# Nanobody design against a DUF4286 family protein

The site on this betaproteobacterial DUF4286 family protein mixes hydrophobic side chains from a helix and strands with loops that expose polar backbone. A binder has to cover the former without leaving the latter buried and short of hydrogen bonds. All structures and binding effects here are computed predictions and may be mistaken.

Target (possibly one domain of the protein): MKKFNFVVWSNPQPGTEEEYNAWYTNQHLADVLKVPGFVAAQRFKLAQAESALPGRYLAIYEMETDDPEAALAELFRRSGTAEMPLNAALDMNTISTALFAAITDKVAGGATTDLVSTKTSR

Starting nanobody: QVQLQESGGGLVQAGGSLRLSCAASGSTSDINLMGWYRQAPGKQRELVAVIFPSLGLYADSVKGRFTISRDNAKNTVYLQMDSLRPEDTAVYYCNATVGFEDRTEYWGQGTQVTVSS

Computed backbone of the complex, before any changes:
Amino acid sequence: MKKFNFVVWSNPQPGTEEEYNAWYTNQHLADVLKVPGFVAAQRFKLAQAESALPGRYLAIYEMETDDPEAALAELFRRSGTAEMPLNAALDMNTISTALFAAITDKVAGGATTDLVSTKTSR
Amino acid sequence: QVQLQESGGGLVQAGGSLRLSCAASGSTSDINLMGWYRQAPGKQRELVAVIFPSLGLYADSVKGRFTISRDNAKNTVYLQMDSLRPEDTAVYYCNATVGFEDRTEYWGQGTQVTVSS
């Protein structure tokens, strides 16, 4: 199966950040992961004070599928229904999305390089 | 309520191009999907293209020839139709999906596209 990331930038409506985050984290991620082809999700908040990016919040969905358009079509079919209720705290007008195909496997860091340190002096 | 106003249909020769526009008005803040459907005489209405903000999905019969786009500030969706064929002849309908849990669909009145051979 092929691997993709479906990337969503979004914002809460003014004054609704707590409700928006509660809905997104506690309900929406699970609803999206029920769609065939979606295998993992992580949410992020902008860590900088200011940015030209389209949203202050980011969701990255990992997808494994041979037909990403069919998987996205099913996601869009469920969106705003009882299967995948949206929340009024979500600002629909500022959502931006993109689909990225993986062109590598994940490349792990964590091989420790042997460093000459002052503690060892050699 | 949402009202949809289509424009841009007409008569064109095979191989030609048309651009359809659909402007949404009314309670547009809750629109989550917009798209285009078409219906040829004696056939059922079929999906042509649908767009979630910034990402379009297409029927196989139009991939590579049609492009859907959306201007969120104007709540307007466009369908650029290139390399038109006689089998693209149909009434084209704009569609908008509104709501958070009880999704409601709105439809335009349709615009005729006729492709002559």

Numbering runs sequentially along each chain, not by an antibody scheme. The nanobody's CDR1 initially touches target F76 and M92, CDR2 spans the helix and the strand around T97, and CDR3 lies along the target's loop from S79 to A88. Each variant mutates the incumbent, the best nanobody so far, and is compared with it.

1. N32→W, L33→I and R103→S bring a large predicted loss. The variant has no reliable docked position, so its contacts are unknown. In the incumbent, N32 rests on target M92, L33 on F76, and R103 hydrogen-bonds to backbone at F76, R77, S79 and G80. Serine is probably too short to replace arginine there, but the mutations cannot be separated.

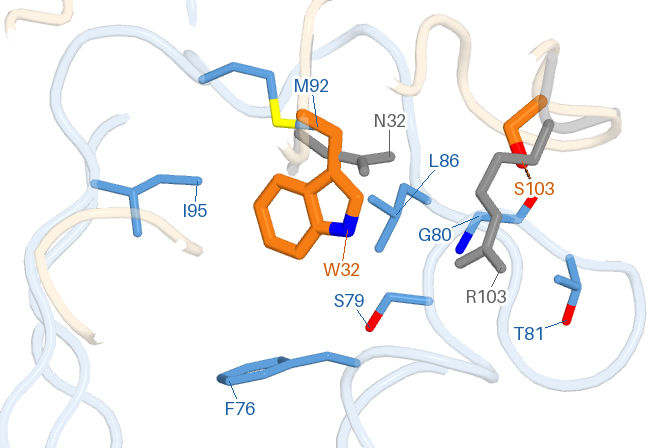
N32→W and R103→S near target F76, S79, G80 and M92, with old side chains gray, new ones orange and target residues blue. The close-ups each come from a single predicted structure, whose polar contacts are dashed; the discussion ignores those that don't recur across predictions.

2. F100→M in CDR3 is predicted to be tolerated. Methionine loses the contact with target A88 but still lies against L86 and N87 and keeps the backbone-to-backbone hydrogen bond with L86. An aromatic ring seems dispensable here, though F100 stays.

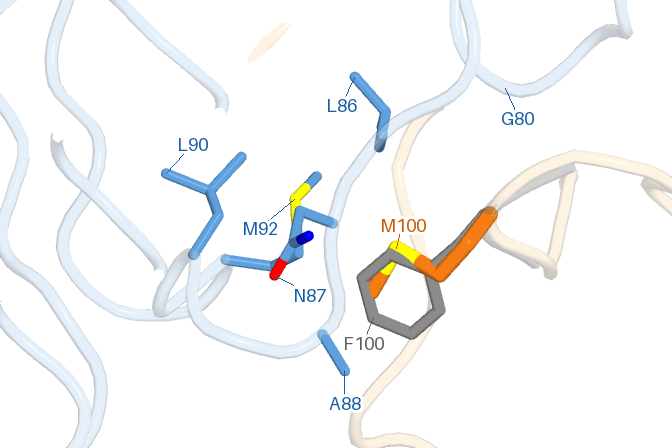
F100→M beside target L86, N87 and A88.

3. L33→G, L55→D and E101→D are predicted to be severely damaging, and no convincing complex forms in the model. Glycine removes the side chain that meets target F76, aspartate at 55 puts a charge where leucine faces F6, and D101 is shorter than the glutamate that reaches P85. Lost hydrophobic cover is a plausible cause.

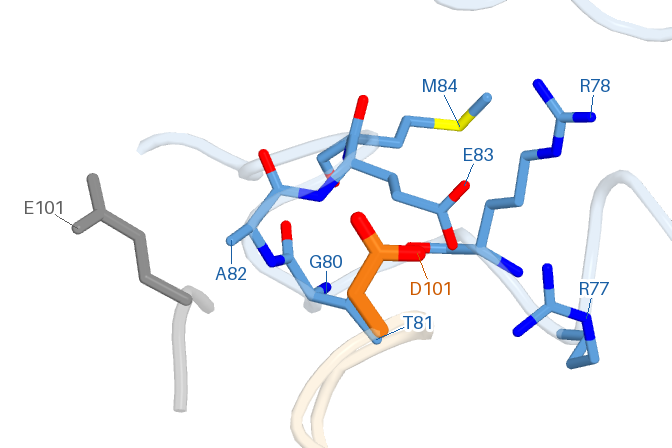
E101→D near target G80, T81 and A82, with the variant laid onto the incumbent's pose.

4. F100→H makes no appreciable predicted difference and is not adopted. Histidine preserves both the backbone bond to target L86 and the packing along L86, N87 and A88. This stretch of loop apparently accepts a polar ring as readily as a nonpolar one.

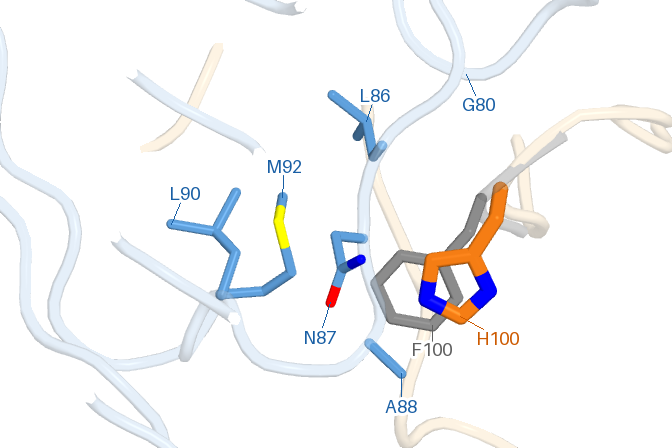
F100→H against target L86, N87 and A88.

5. N32→M with F100→Y gives a predicted gain and becomes the incumbent. M32 keeps target M92 and extends to S79. Y100 retains phenylalanine's contacts, reaches M92, and hydrogen-bonds to the backbone of L90, presumably through its hydroxyl. Either better packing or the new bond could account for the gain.

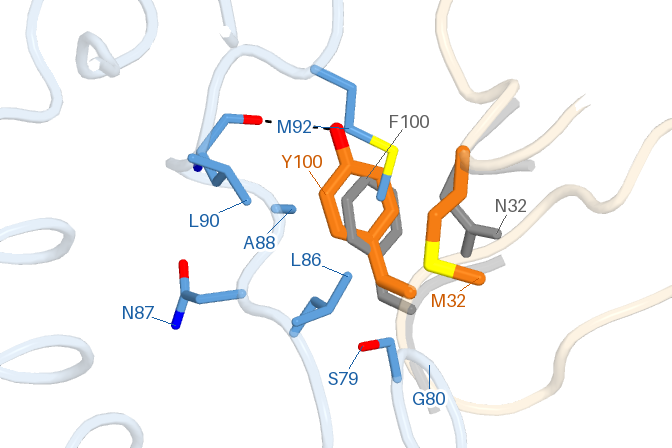
F100→Y and N32→M among target S79, L86, L90 and M92.

6. S54→N in CDR2 is predicted to be advantageous and is carried forward. In the incumbent, serine bonds only to the backbone of target T97, whereas asparagine engages its side chain too. The longer amide, both donor and acceptor, probably suits this polar spot on the strand. Elsewhere, binder R103 gains packing on target R77 and binder L55 loses L72.

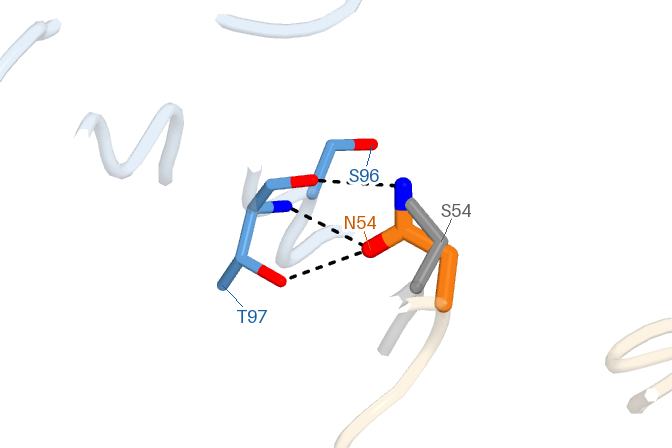
S54→N next to target S96 and T97.

7. For P53→T, the prediction is neutral. Threonine sits on target I95 as proline does, although neighbouring binder F52 loses its backbone hydrogen bond to T97. Proline's rigidity does not appear essential, but the incumbent stands.

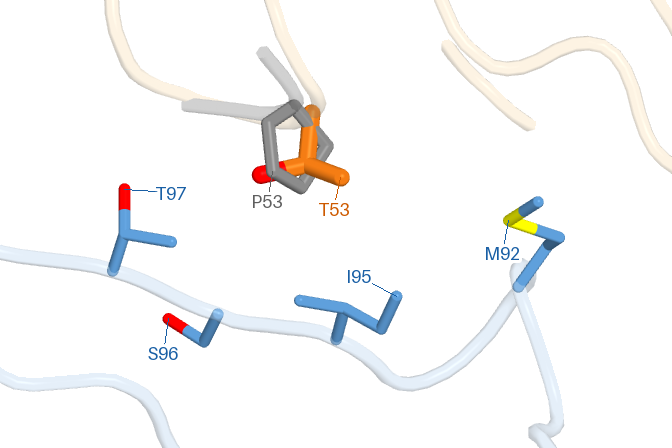
P53→T beside target I95, S96 and T97.

8. S29→T and E101→I produce a predicted loss. Residue 29 only grazes target M92 and N93 in either form, and isoleucine meets P85 as glutamate does. Binder Y100 loses its packing on target L90, but the contacts offer no clear explanation.

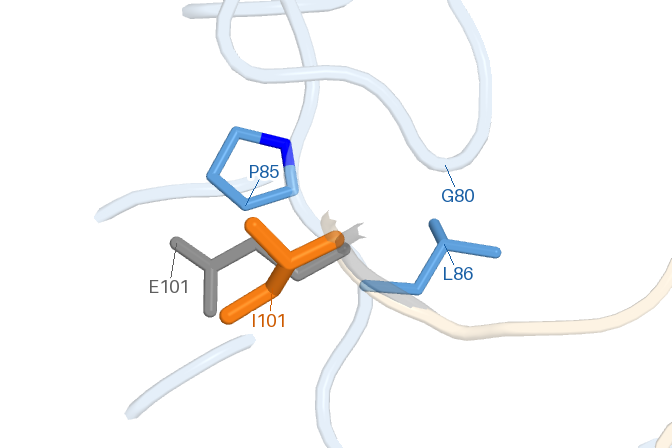
E101→I near target G80, P85 and L86.

9. A large predicted loss follows L33→V with R103→K. Lysine keeps arginine's hydrogen bonds to the target backbone, though not its packing on R77. The shorter valine no longer holds target F76, while binder F52 slips off I95 and T97 and binder Y100 off L90. This suggests that L33 helps seat the wider interface, although lysine may share the blame.

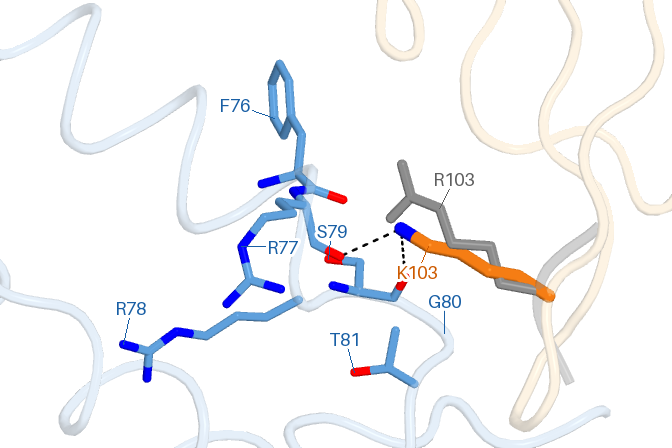
R103→K along target F76, R77, S79 and G80.

10. L33→Y, Y100→V and R103→V are predicted to be highly damaging, leaving the nanobody without a dependable placement. Tyrosine may crowd target F76, and the short, branched valines are unlikely to reach L90 from position 100 or replace arginine's side-chain bonds at 103. These remain guesses from the incumbent's contacts.

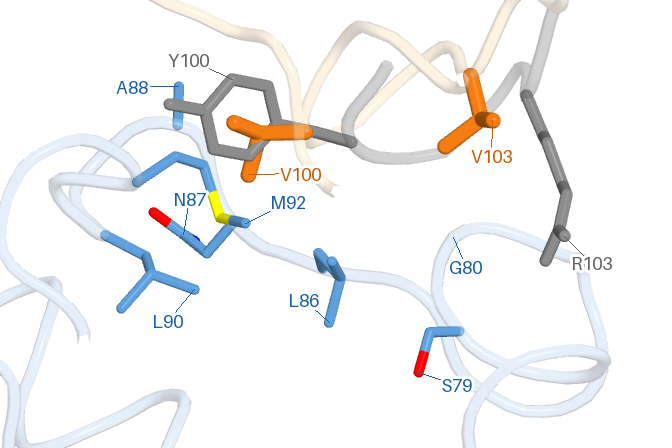
Y100→V and R103→V near target S79, G80, L86 and L90.

11. L55→I with Y100→G yields a predicted loss. I55 keeps target F6 and adds L72, T97 and A98. Glycine, however, gives up tyrosine's packing and hydrogen bonds, merely brushing G80 and L86. Binder F52 also loses I95, and binder E101 loses P85. The missing side chain at 100 is the likelier cause, since even the backbone bond to L86 disappears.

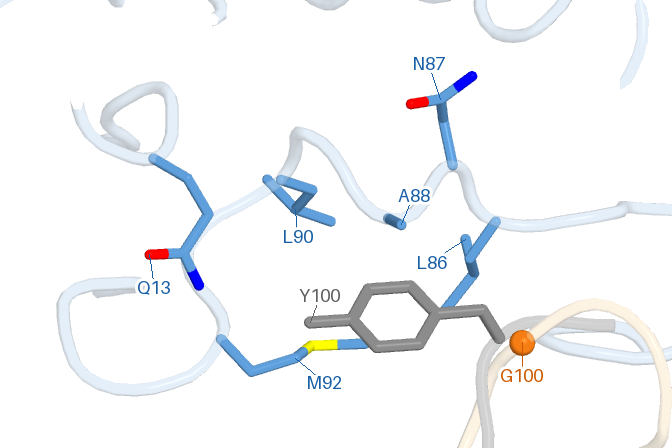
Y100→G by target L86, N87, A88 and L90.

12. N54→T, D102→V and R103→L amount to a large predicted loss, with no trustworthy bound arrangement. D102 hardly meets the target, but N54 bonds to T97 and R103 to the backbone around S79. Disturbing both polar attachments at once may be more than the interface can absorb.

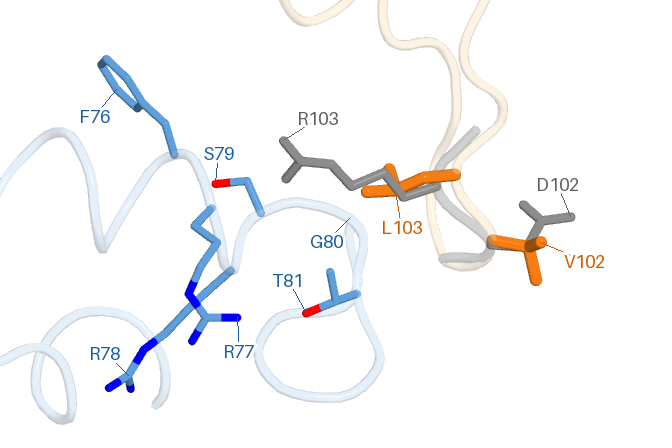
R103→L and D102→V near target R77, S79, G80 and T81.

13. F52→M and Y100→H are predicted to be damaging. H100 keeps most of tyrosine's interactions and adds a bond to the backbone of target N87. M52 holds F76 and T97 but loses I95 and the backbone bond to T97; binder P53 also leaves I95, while N54 picks up S96. As histidine matches phenylalanine in variant 4, suspicion falls mainly on the lost ring at 52.

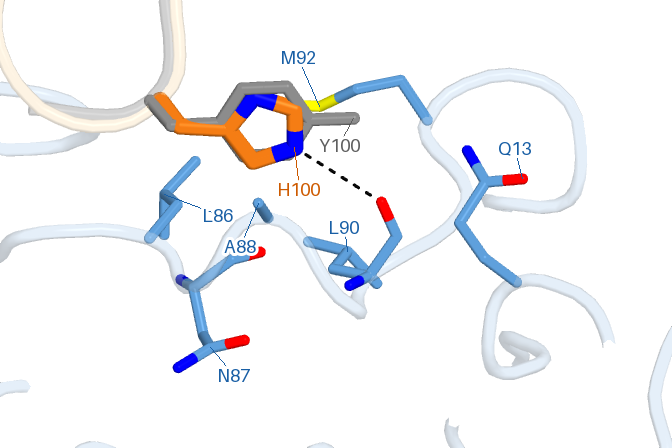
Y100→H among target L86, N87, L90 and M92.

14. With D30→S and P53→A comes a predicted gain, and both enter the incumbent. Residue 30 still only skims target M92, and alanine keeps the contact with I95. Binder L55 regains L72, while binder F52 loses its backbone bond to T97. Removing a charge or relaxing CDR2 might help, but the contacts do not settle why.

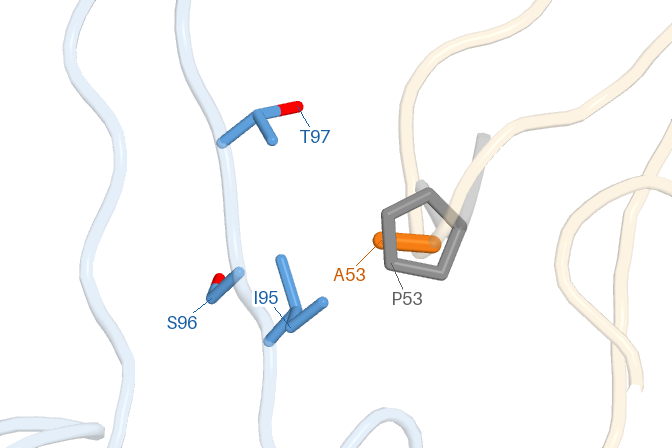
P53→A beside target I95, S96 and T97.

15. R103→M on its own is a predicted loss. Arginine's bonds to the backbone of target F76, R77, S79 and G80 vanish, leaving methionine resting only on G80. A guanidinium group suits the carbonyls exposed at a helix end, and in this background methionine seems to offer too little in exchange.

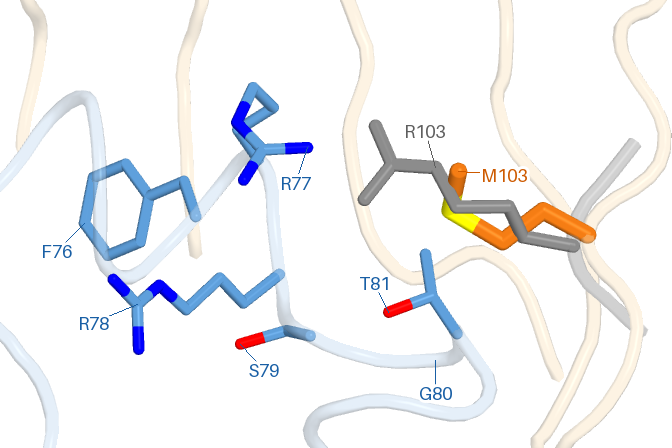
R103→M at target F76, R77, S79 and G80.

16. Y100→L is predicted to be tolerated, and tyrosine stays. Leucine loses target L90 and M92 but keeps the backbone bond to L86 and the packing from L86 to A88, while binder M32 gains L86. Tyrosine's bond to L90 therefore looks optional, which cautions against crediting it for variant 5.

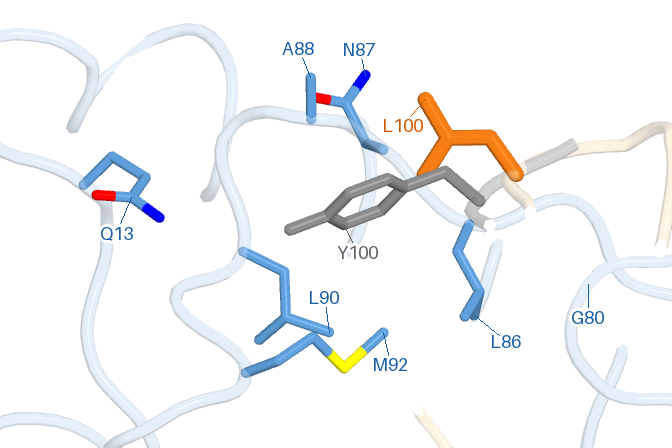
Y100→L against target L86, N87, A88 and L90.

17. M32→F, E101→Y and R103→M together are predicted to be advantageous and form the new incumbent. F32 adds target F76 and L86 to S79 and M92. Y101 lies on T81, A82 and P85, where glutamate makes only glancing contact. M103 again forfeits arginine's bonds, but now packs on S79, G80 and L86; binder L55 loses L72. Given variant 15, the aromatics probably compensate through broader packing, though neither is tested alone.

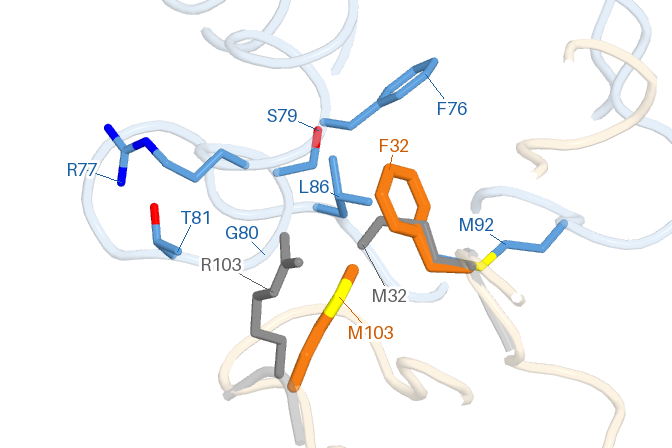
R103→M and M32→F around target F76, S79, G80, L86 and M92.

18. S30→K and D102→E leave the prediction essentially unchanged and are not kept. Residue 30 remains marginal to target M92. E102 gains a backbone-to-backbone bond with G80, while binder M103 loses S79, so the two effects may cancel.

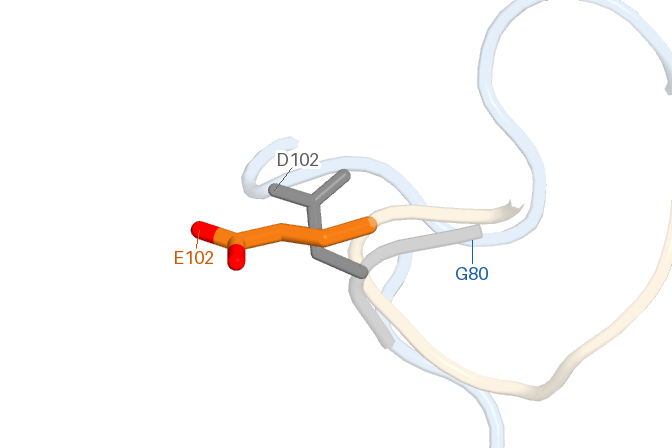
D102→E beside target G80.

19. L55→I alone is predicted to be tolerated, without displacing the incumbent. Isoleucine keeps target F6 and adds T97 and A98, and binder N54 gains packing on T97. Either hydrophobic isomer seems adequate, which further implicates Y100→G in variant 11.

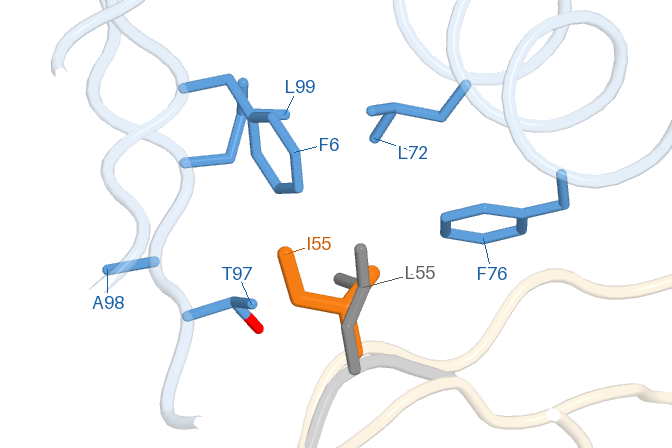
L55→I among target F6, T97 and A98.

The best design overall is variant 17, a large predicted gain over the start. It carries D30→S, N32→F, P53→A, S54→N, F100→Y, E101→Y and R103→M.

Final nanobody: QVQLQESGGGLVQAGGSLRLSCAASGSTSSIFLMGWYRQAPGKQRELVAVIFANLGLYADSVKGRFTISRDNAKNTVYLQMDSLRPEDTAVYYCNATVGYYDMTEYWGQGTQVTVSS

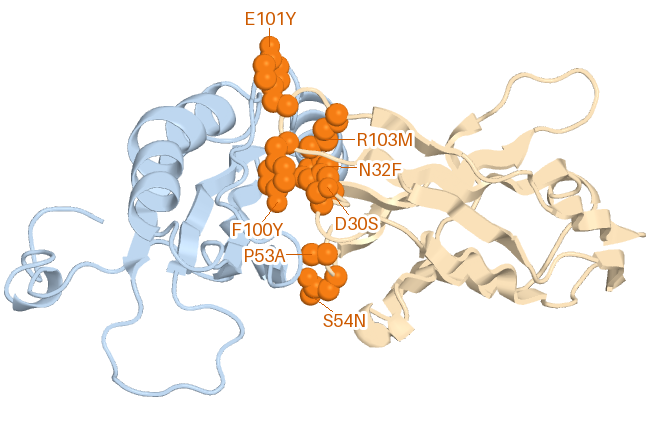
The final complex, with the target pale blue, the binder pale orange and side chains that differ from the start as orange spheres.

The predictions favor hydrophobic cover around target F76, supplied by binder F32, L33, F52 and L57, with leucine or isoleucine at 55 against target F6. On the strand, they favor asparagine at 54 bonding to target T97, beside a compact residue at 53 on I95. Framework K63 makes a salt bridge with target E69, though its value is untested.

Along the target's loop, binder position 100 appears to need a substantial side chain and a backbone bond to L86; tyrosine, leucine, phenylalanine, methionine and histidine each serve in some background. Position 103 favors arginine over methionine as a lone choice, yet methionine belongs to the best predicted combination, alongside F32 and Y101.

The predictions discourage glycine at 100 and removing R103 without compensating packing. They also warn against replacing L33 or F52 or putting a charge at 55, although that evidence comes only from combined mutations.